Designing a minibinder for the sulfur carrier protein ThiS, one round at a time

The target is ThiS, a sulfur carrier protein from Rhodobacterales, and the sequence used here may be one domain of it. ThiS proteins are small, and they carry sulfur on their C-terminal tail for making the thiazole part of thiamine.

Target sequence: MTIVIELPATLRPYASGESRVALDGQDSFGEALDALVTRHPRLRKRLLTSSGAIYDFVGVFLNDRRLARDDMPDLTLADGDVVSFVPAMAGG

The site combines a greasy surface with scattered charge. F61, V86, P87 and M89 offer hydrophobic contact. E6 and D64 are acidic, R12, R20 and R66 are basic, and the tail A90, G91, G92 runs along the edge.

The binder is a helical protein of 92 residues.

Starting design: MSARERLAEAVRILREPIRRAVEAGAGGWARRLWTVLDAAEKAIDDPRYSDLNILDTVAYLVSEAEERGVLPPELLARLRELLREAEEEAAQ

Predicted structure:
């Protein structure tokens, strides 16, 4: 199973310049997030608190739908899913 | 004009190009930008959000819209001017 992380321009320097990161073998959003920051450790400080939660001001989208924070860790991903991060999102 | 007023104008300018992209079926990125735009618009009238928080959100929208090629040069120039002026005002 392959999913794709889309990164906006402001996050790409923290992922070696990649705009899209393909991740294989992850079944949940939490696993995918762990894999992402393991591959690109510099993304951790831009996306995650010290406890490992995504910052409140970071928007997360799955296939064009904004995810609620309560859903994220255990959300099951499907092959071809696209996750996008919005690093600063006023208005919730 | 205040920083908040400049950011409100930027949101108004971004509305039509993003709306057109959504209506043209450009893809999930267009619907995501519309969601972020809607959030920024609501934040304009909400004193809980700082001018800098809204500025960062609008800067994300301008950067993404530019990358997707949906901003005519004159609109992009105007948006960049509004962001620069808003940033200067917010820094005082």
């Amino acid at each position: 199973m392959t999913i794709v992380i889309e990164l906006p321009a402001t996050l790409r320097p923290y992922a070696s310049g990649e705009s899209r990161v393909a991740l294989d073998g992850q079944d949940s959003f939490g696993e995918a997030l762990d894999a992402l920051v393991t591959r690109h450790p510099r993304l951790r400080k831009r996306l995650l608190t010290s406890s490992g939660a995504i910052y409140d001001f970071v928007g997360v989208f799955l296939n064009d739908r904004r995810l609620a924070r309560d859903d994220m860790p255990d959300l099951t991903l499907a092959d071809g899913d696209v996750v996008s991060f919005v690093p600063a999102m006023a208005g919730g | 004009m205040s920083a908040r007023e400049r950011l409100a104008e930027a949101v108004r300018i971004l509305r039509e190009p993003i709306r057109r992209a959504v209506e043209a079926g450009a893809g999930g990125w267009a619907r995501r930008l519309w969601t972020v735009l809607d959030a920024a618009e609501k934040a304009i009238d909400d004193p809980r959000y700082s001018d800098l928080n809204i500025l960062d959100t609008v800067a994300y929208l301008v950067s993404e819209a530019e990358e997707r090629g949906v901003l005519p040069p004159e609109l992009l120039a105007r948006l960049r001017e509004l962001l620069r002026e808003a940033e200067e005002e917010a820094a005082q």

Its helix 2 lays R31, R32, T35, V36, A39 and A43 against the target. Helix 3 adds N53, T57, Y60 and E67, and Y49 sits in the loop between these helices. R32 pairs with E6, R31 with D64, and E67 with R12, while Y60 packs on P8, V86 and P87.

Every structure and every verdict below is computed; nothing has been measured. Each round swaps one or two binder residues in the template, the best design so far.

Round 1. A39 sits on helix 2 and packs on the target's G91. What does the swap A39→D do?
Result: D39 is much less likely to bind, by the model, and the template stays as it is. Alanine is small and uncharged, and aspartate brings a negative charge to the glycine tail. The model settles on no clear placement for the new design, so its contacts can't explain the drop.

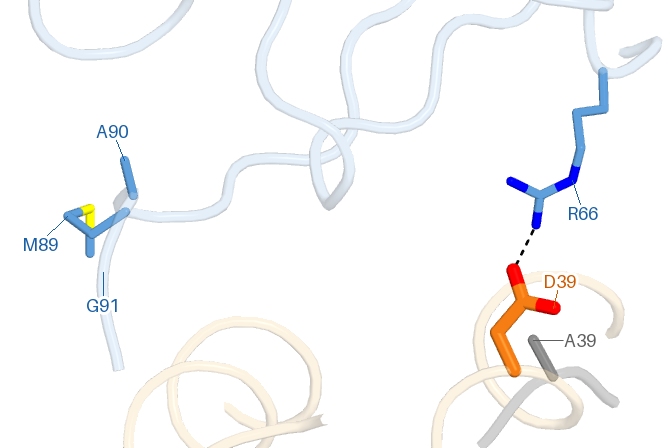
Close-up of A39→D with target residues R66, M89, A90 and G91; the old side chain is gray, the new one orange and the target blue. These views use one predicted model apiece and draw its polar contacts as dashes; the description keeps to bonds found in a majority of the models.

Round 2. T57, on helix 3, hydrogen-bonds to the backbone of the target's A88 and A90. What if it becomes valine, T57→V?
Result: predicted binding is far weaker, and the template is kept. Valine is close to threonine in size but has no hydroxyl, so it can't make those hydrogen bonds. Their loss is a likely part of the cost, though the pose is too uncertain to show what replaces them.

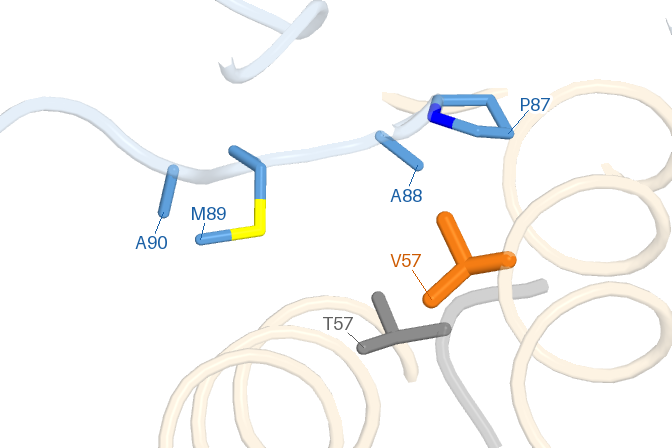
Close-up of T57→V with target residues P87, A88, M89 and A90.

Round 3. Would longer side chains on helix 2 reach more of the tail? The swaps are A39→Q + A40→L, where A39 packs on G91 and A40 only grazes A90.
Result: the pair underperforms in silico by a wide margin, and the template is unchanged. Both new side chains are bulkier than alanine, so crowding is a reasonable suspicion. Without a trustworthy pose it stays a suspicion, and the two swaps can't be judged separately.

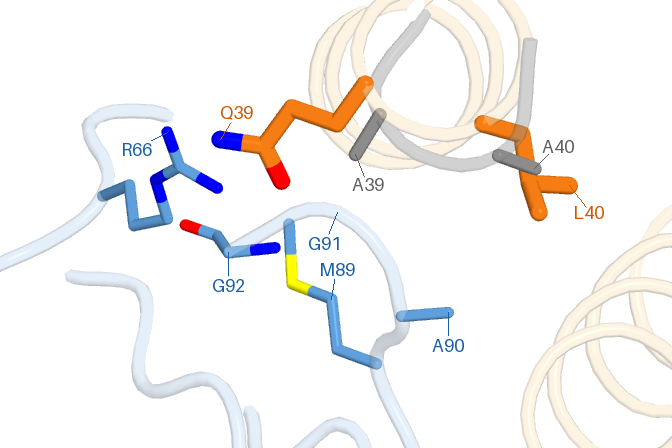
Close-up of A39→Q + A40→L, laid onto the earlier design's pose, with target residues R66, M89, A90, G91 and G92.

Round 4. How much does the loop tyrosine matter? The swaps are Y49→Q + E67→D.
Result: predicted binding is essentially level, so the template is not replaced. Y49 packs on A90 and G91, while Q49 makes only faint contact with them, and A39 loses its packing on G91. On helix 3, D67 keeps the salt bridge to R12, as its matching charge would suggest. The thinner contact at the tail seems to cost little here.

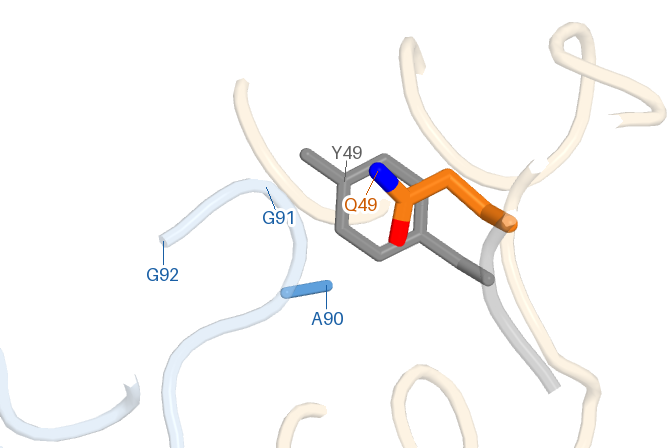
Close-up of Y49→Q with target residues A90, G91 and G92.

Round 5. What happens when both interface tyrosines go, with Y49→K + Y60→V?
Result: the double swap is expected to reduce affinity, and the template stays. Y49 packs on the tail, and Y60, on helix 3, packs on P8, V86 and P87. Valine is much smaller than tyrosine and probably covers less of that patch. The new pose is unclear, however, and this round alone can't say which swap does the harm.

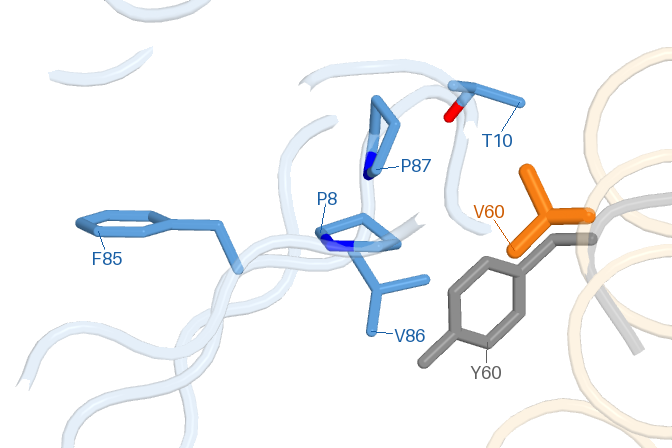
Close-up of Y60→V with target residues P8, T10, F85, V86 and P87.

Round 6. Can helix 2 take slightly larger greasy residues, V36→I + A39→V?
Result: the model rates this pair far less likely to bind, and the template holds. V36 already packs on F61, V86 and M89, and A39 on G91. Each swap adds bulk where the fit may be close, but no dependable pose confirms a clash or assigns the blame.

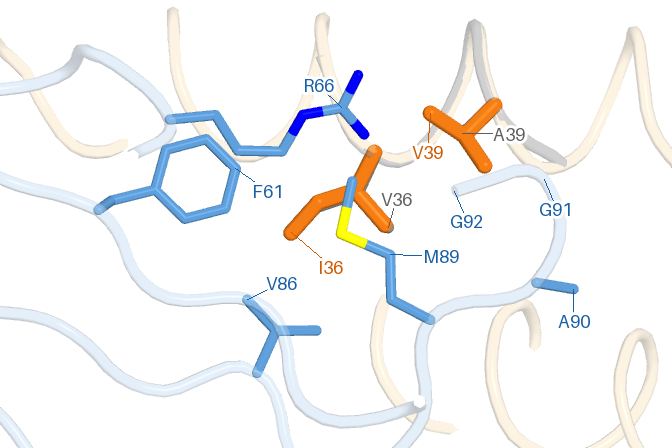
Close-up of V36→I + A39→V, laid onto the earlier design's pose, with target residues F61, R66, V86, M89, A90, G91 and G92.

Round 7. N53, at helix 3, packs on A90, while A59 on the same helix has no steady target contact. What do N53→R + A59→S do?
Result: predicted binding is stronger, and both swaps enter the template. R53 packs on F57, A88 and A90, a wider footprint than asparagine had, which its longer side chain can plausibly explain. S59 still has no steady contact, so the visible change lies at position 53, though the swaps were not tested apart.

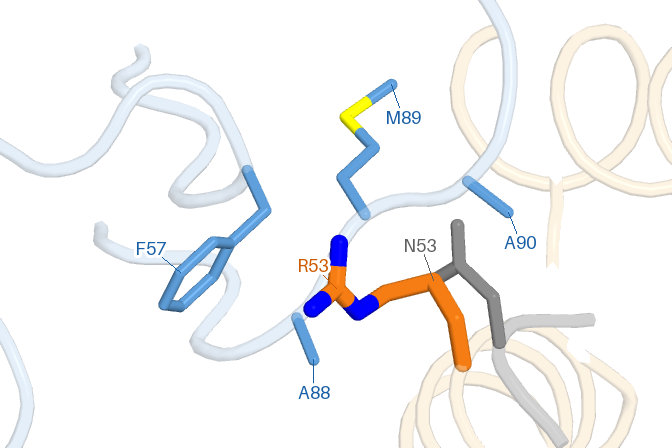
Close-up of N53→R with target residues F57, A88, M89 and A90.

Round 8. Does T57→V fare differently in the new template, joined by L75→A on helix 4?
Result: this pair is also far less likely to bind, by the model, and the template stays. T57 again gives up its hydrogen bonds to the backbone of A88 and A90. L75 has no steady target contact, so any effect of its swap would probably be indirect. The pose is not clear enough to separate the two.

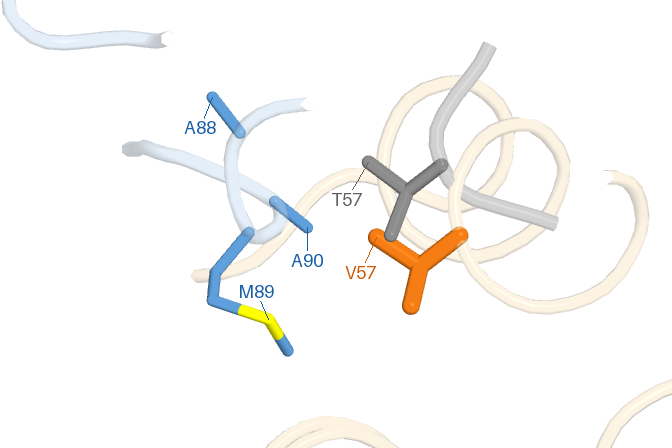
Close-up of T57→V with target residues A88, M89 and A90.

Round 9. Could aromatic rings do more at the greasy surface, with T35→F + R53→W?
Result: the design underperforms in silico, and badly, so the template is untouched. T35, on helix 2, packs on F61, and R53 packs on F57, A88 and A90. Both replacements are large and rigid, which may make them hard to fit. The model offers no firm placement to check that.

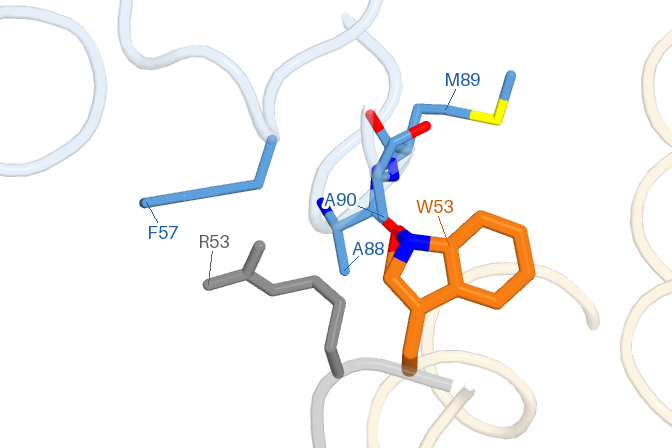
Close-up of R53→W with target residues F57, A88, M89 and A90.

Round 10. What follows from T35→N + R68→Y, one swap on helix 2 and one on helix 3?
Result: predicted binding is weaker, and the template is kept. N35 still packs on F61. R68 holds a salt bridge with E6, whereas Y68, with no charge to offer, merely brushes it. The link between R32 and D64 also disappears. Lost charge pairing is the likeliest reason, though the swaps came together.

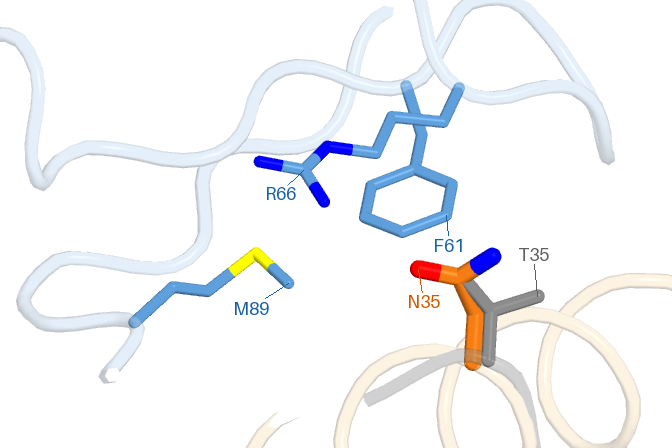
Close-up of T35→N with target residues F61, R66 and M89.

Round 11. What does a long basic residue do near the tail, in G28→A + A39→R?
Result: the model sees no real difference, and the template remains. A28 now packs on N63 and D64. R39 packs on M89 and hydrogen-bonds to the backbone of G91 and G92, but it also lies close to R66, another positive charge. That repulsion may offset the new contacts. Nearby, R31 takes up the salt bridge with D64 that R32 gives up.

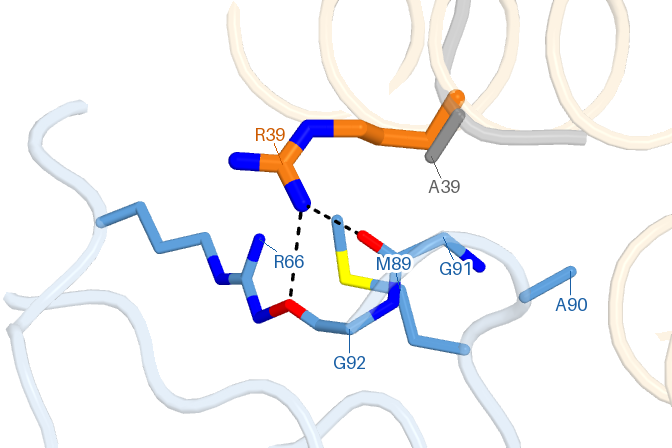
Close-up of A39→R with target residues R66, M89, A90, G91 and G92.

Round 12. V36→I returns, now with Y49→F. How does this pair do?
Result: it is expected to reduce affinity sharply, and the template is unchanged. V36 packs on F61, V86 and M89, and Y49 on A90 and G91. Isoleucine is slightly bulkier than valine, while phenylalanine only drops tyrosine's hydroxyl. With no reliable pose, the contacts don't explain so large a fall.

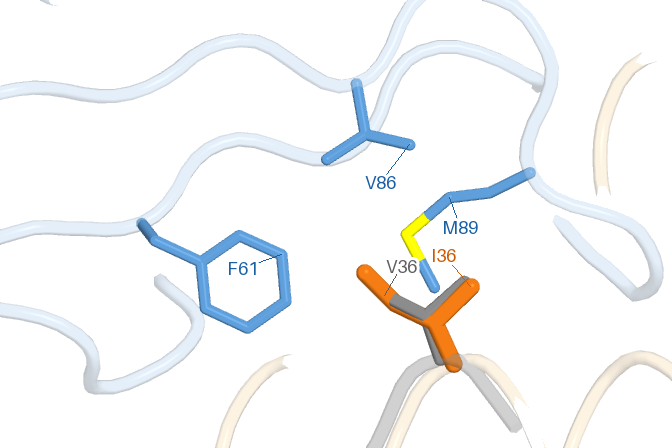
Close-up of V36→I with target residues F61, V86 and M89.

Round 13. Two earlier swaps are combined in the current template: A39→D + T57→V. What does the model make of them together?
Result: the pair outperforms the template in silico, and both swaps are carried forward. D39 forms a salt bridge with R66, as opposite charges can. V57 trades the hydrogen bonds for packing on P87 and M89, and A43 now packs on M89 too. V36 loses its contact with V86 and M89, so the gain comes with a rearrangement. Neither swap can claim it alone.

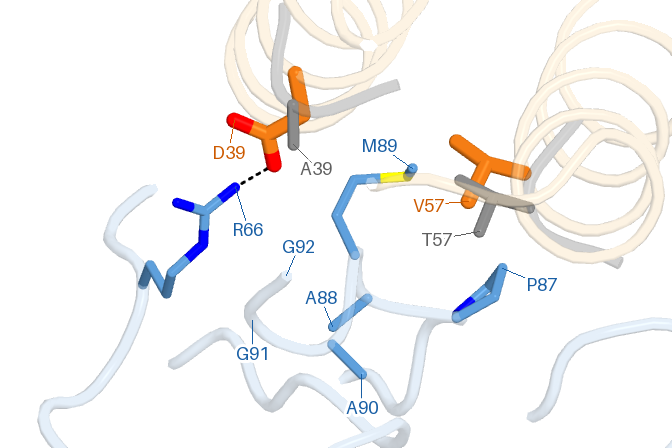
Close-up of T57→V + A39→D with target residues R66, P87, A88, M89, A90, G91 and G92.

Round 14. R68, on helix 3, pairs with the target's E6. What if its side chain is removed, R68→G?
Result: predicted binding is far weaker, and the template stays. G68 has no steady target contact, so the salt bridge is gone. R32 gains a hydrogen bond to the backbone of N63 and V36 regains V86, yet these don't make up the loss. Glycine may also loosen the helix.

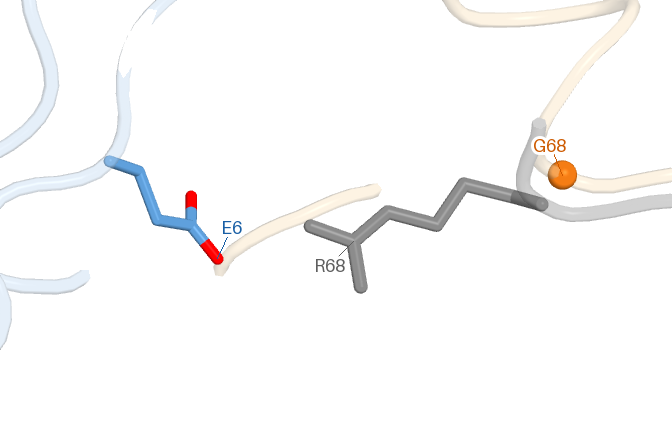
Close-up of R68→G with target residue E6.

Round 15. Y60 packs on P8, V86 and P87. Can a small polar residue stand in, Y60→S?
Result: the design is much less likely to bind, by the model, and the template is kept. Serine lacks the broad aromatic ring that covers this patch, which probably explains much of the drop. The pose is too uncertain to show what serine does instead.

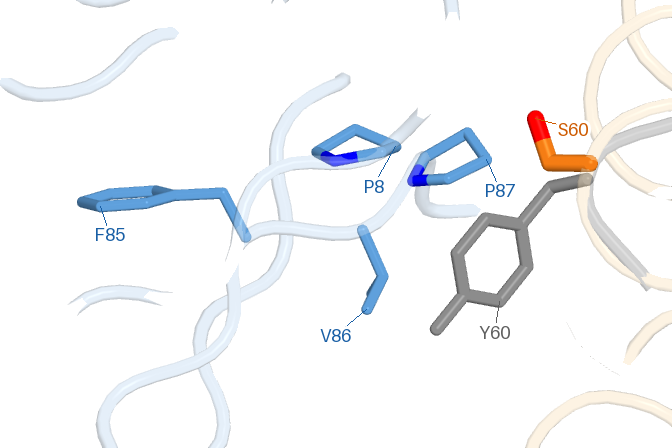
Close-up of Y60→S, laid onto the earlier design's pose, with target residues P8, F85, V86 and P87.

Round 16. S63, on helix 3, barely reaches the target's A9. What does S63→D do?
Result: the swap is predicted to enhance affinity, and D63 joins the template. Its contact with A9 is as slight as serine's was, so the listed contacts don't explain the gain.

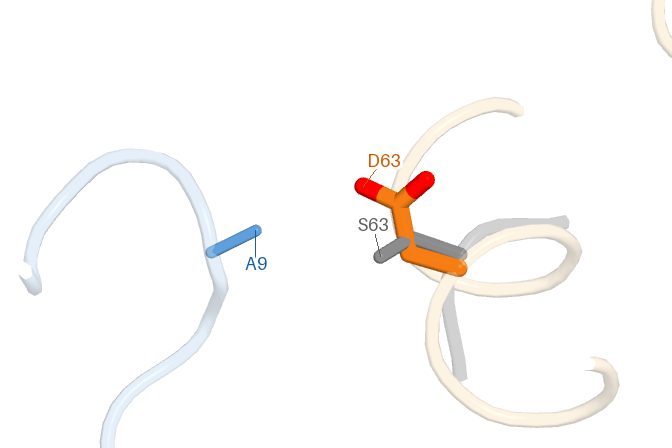
Close-up of S63→D with target residue A9.

Round 17. In the current template the loop residue Y49 packs on M89. What if it loses its side chain, Y49→G?
Result: predicted binding is about equal, so the template stands. G49 has no steady target contact, while R53 gains a hydrogen bond to the backbone of F57. That new bond may help balance the lost packing.

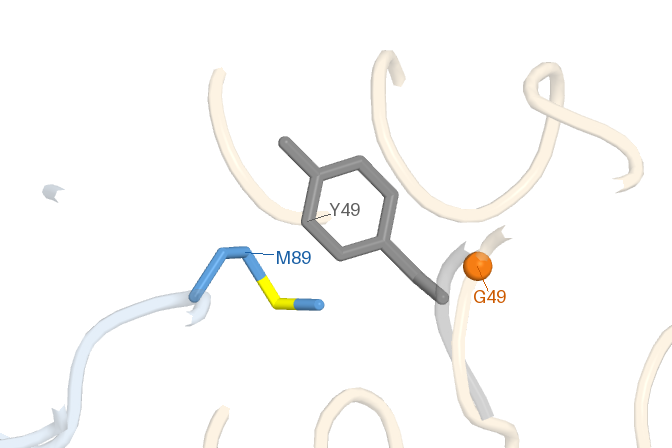
Close-up of Y49→G with target residue M89.

The best design is therefore the template from round 16, with A39→D, N53→R, T57→V, A59→S and S63→D. The model ranks it far above the start, with a confident interface.

Final design: MSARERLAEAVRILREPIRRAVEAGAGGWARRLWTVLDDAEKAIDDPRYSDLRILDVVSYLVDEAEERGVLPPELLARLRELLREAEEEAAQ

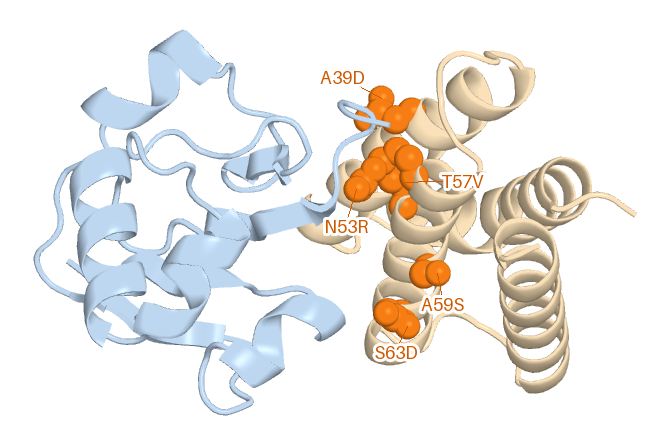
The whole final complex, target pale blue and binder pale orange, with the side chains that differ from the start as orange spheres.

What does this target want from a binder? The predictions favor a broad aromatic at 60 against P8, V86 and P87, since valine (in a pair) and serine both do worse. They favor a basic residue at 68 to pair with E6: glycine alone is costly, and tyrosine does worse in a pair. R31 and R32 answer D64 and E6 in the final model, and E64 and E67 answer R12, though only E67 was varied, and aspartate kept its salt bridge.

Position 39 depends on its surroundings. Aspartate fails alone in the starting design but succeeds beside V57 in the later template, where it pairs with R66. Arginine there, close to R66, brings no gain. Valine at 57 fails twice without D39, so the two are best treated as a pair. Arginine at 53 looks useful and tryptophan doubtful, each judged only in company.

Keep valine at 36, because both pairs containing isoleucine do far worse, although isoleucine was never tried alone. Position 49 is more forgiving: glycine alone, and glutamine in a pair, leave the prediction about level. Above all, avoid uncharged replacements where a salt bridge is at work, small ones where Y60 covers the greasy patch, and added bulk along helix 2 without a fresh check of the whole pose.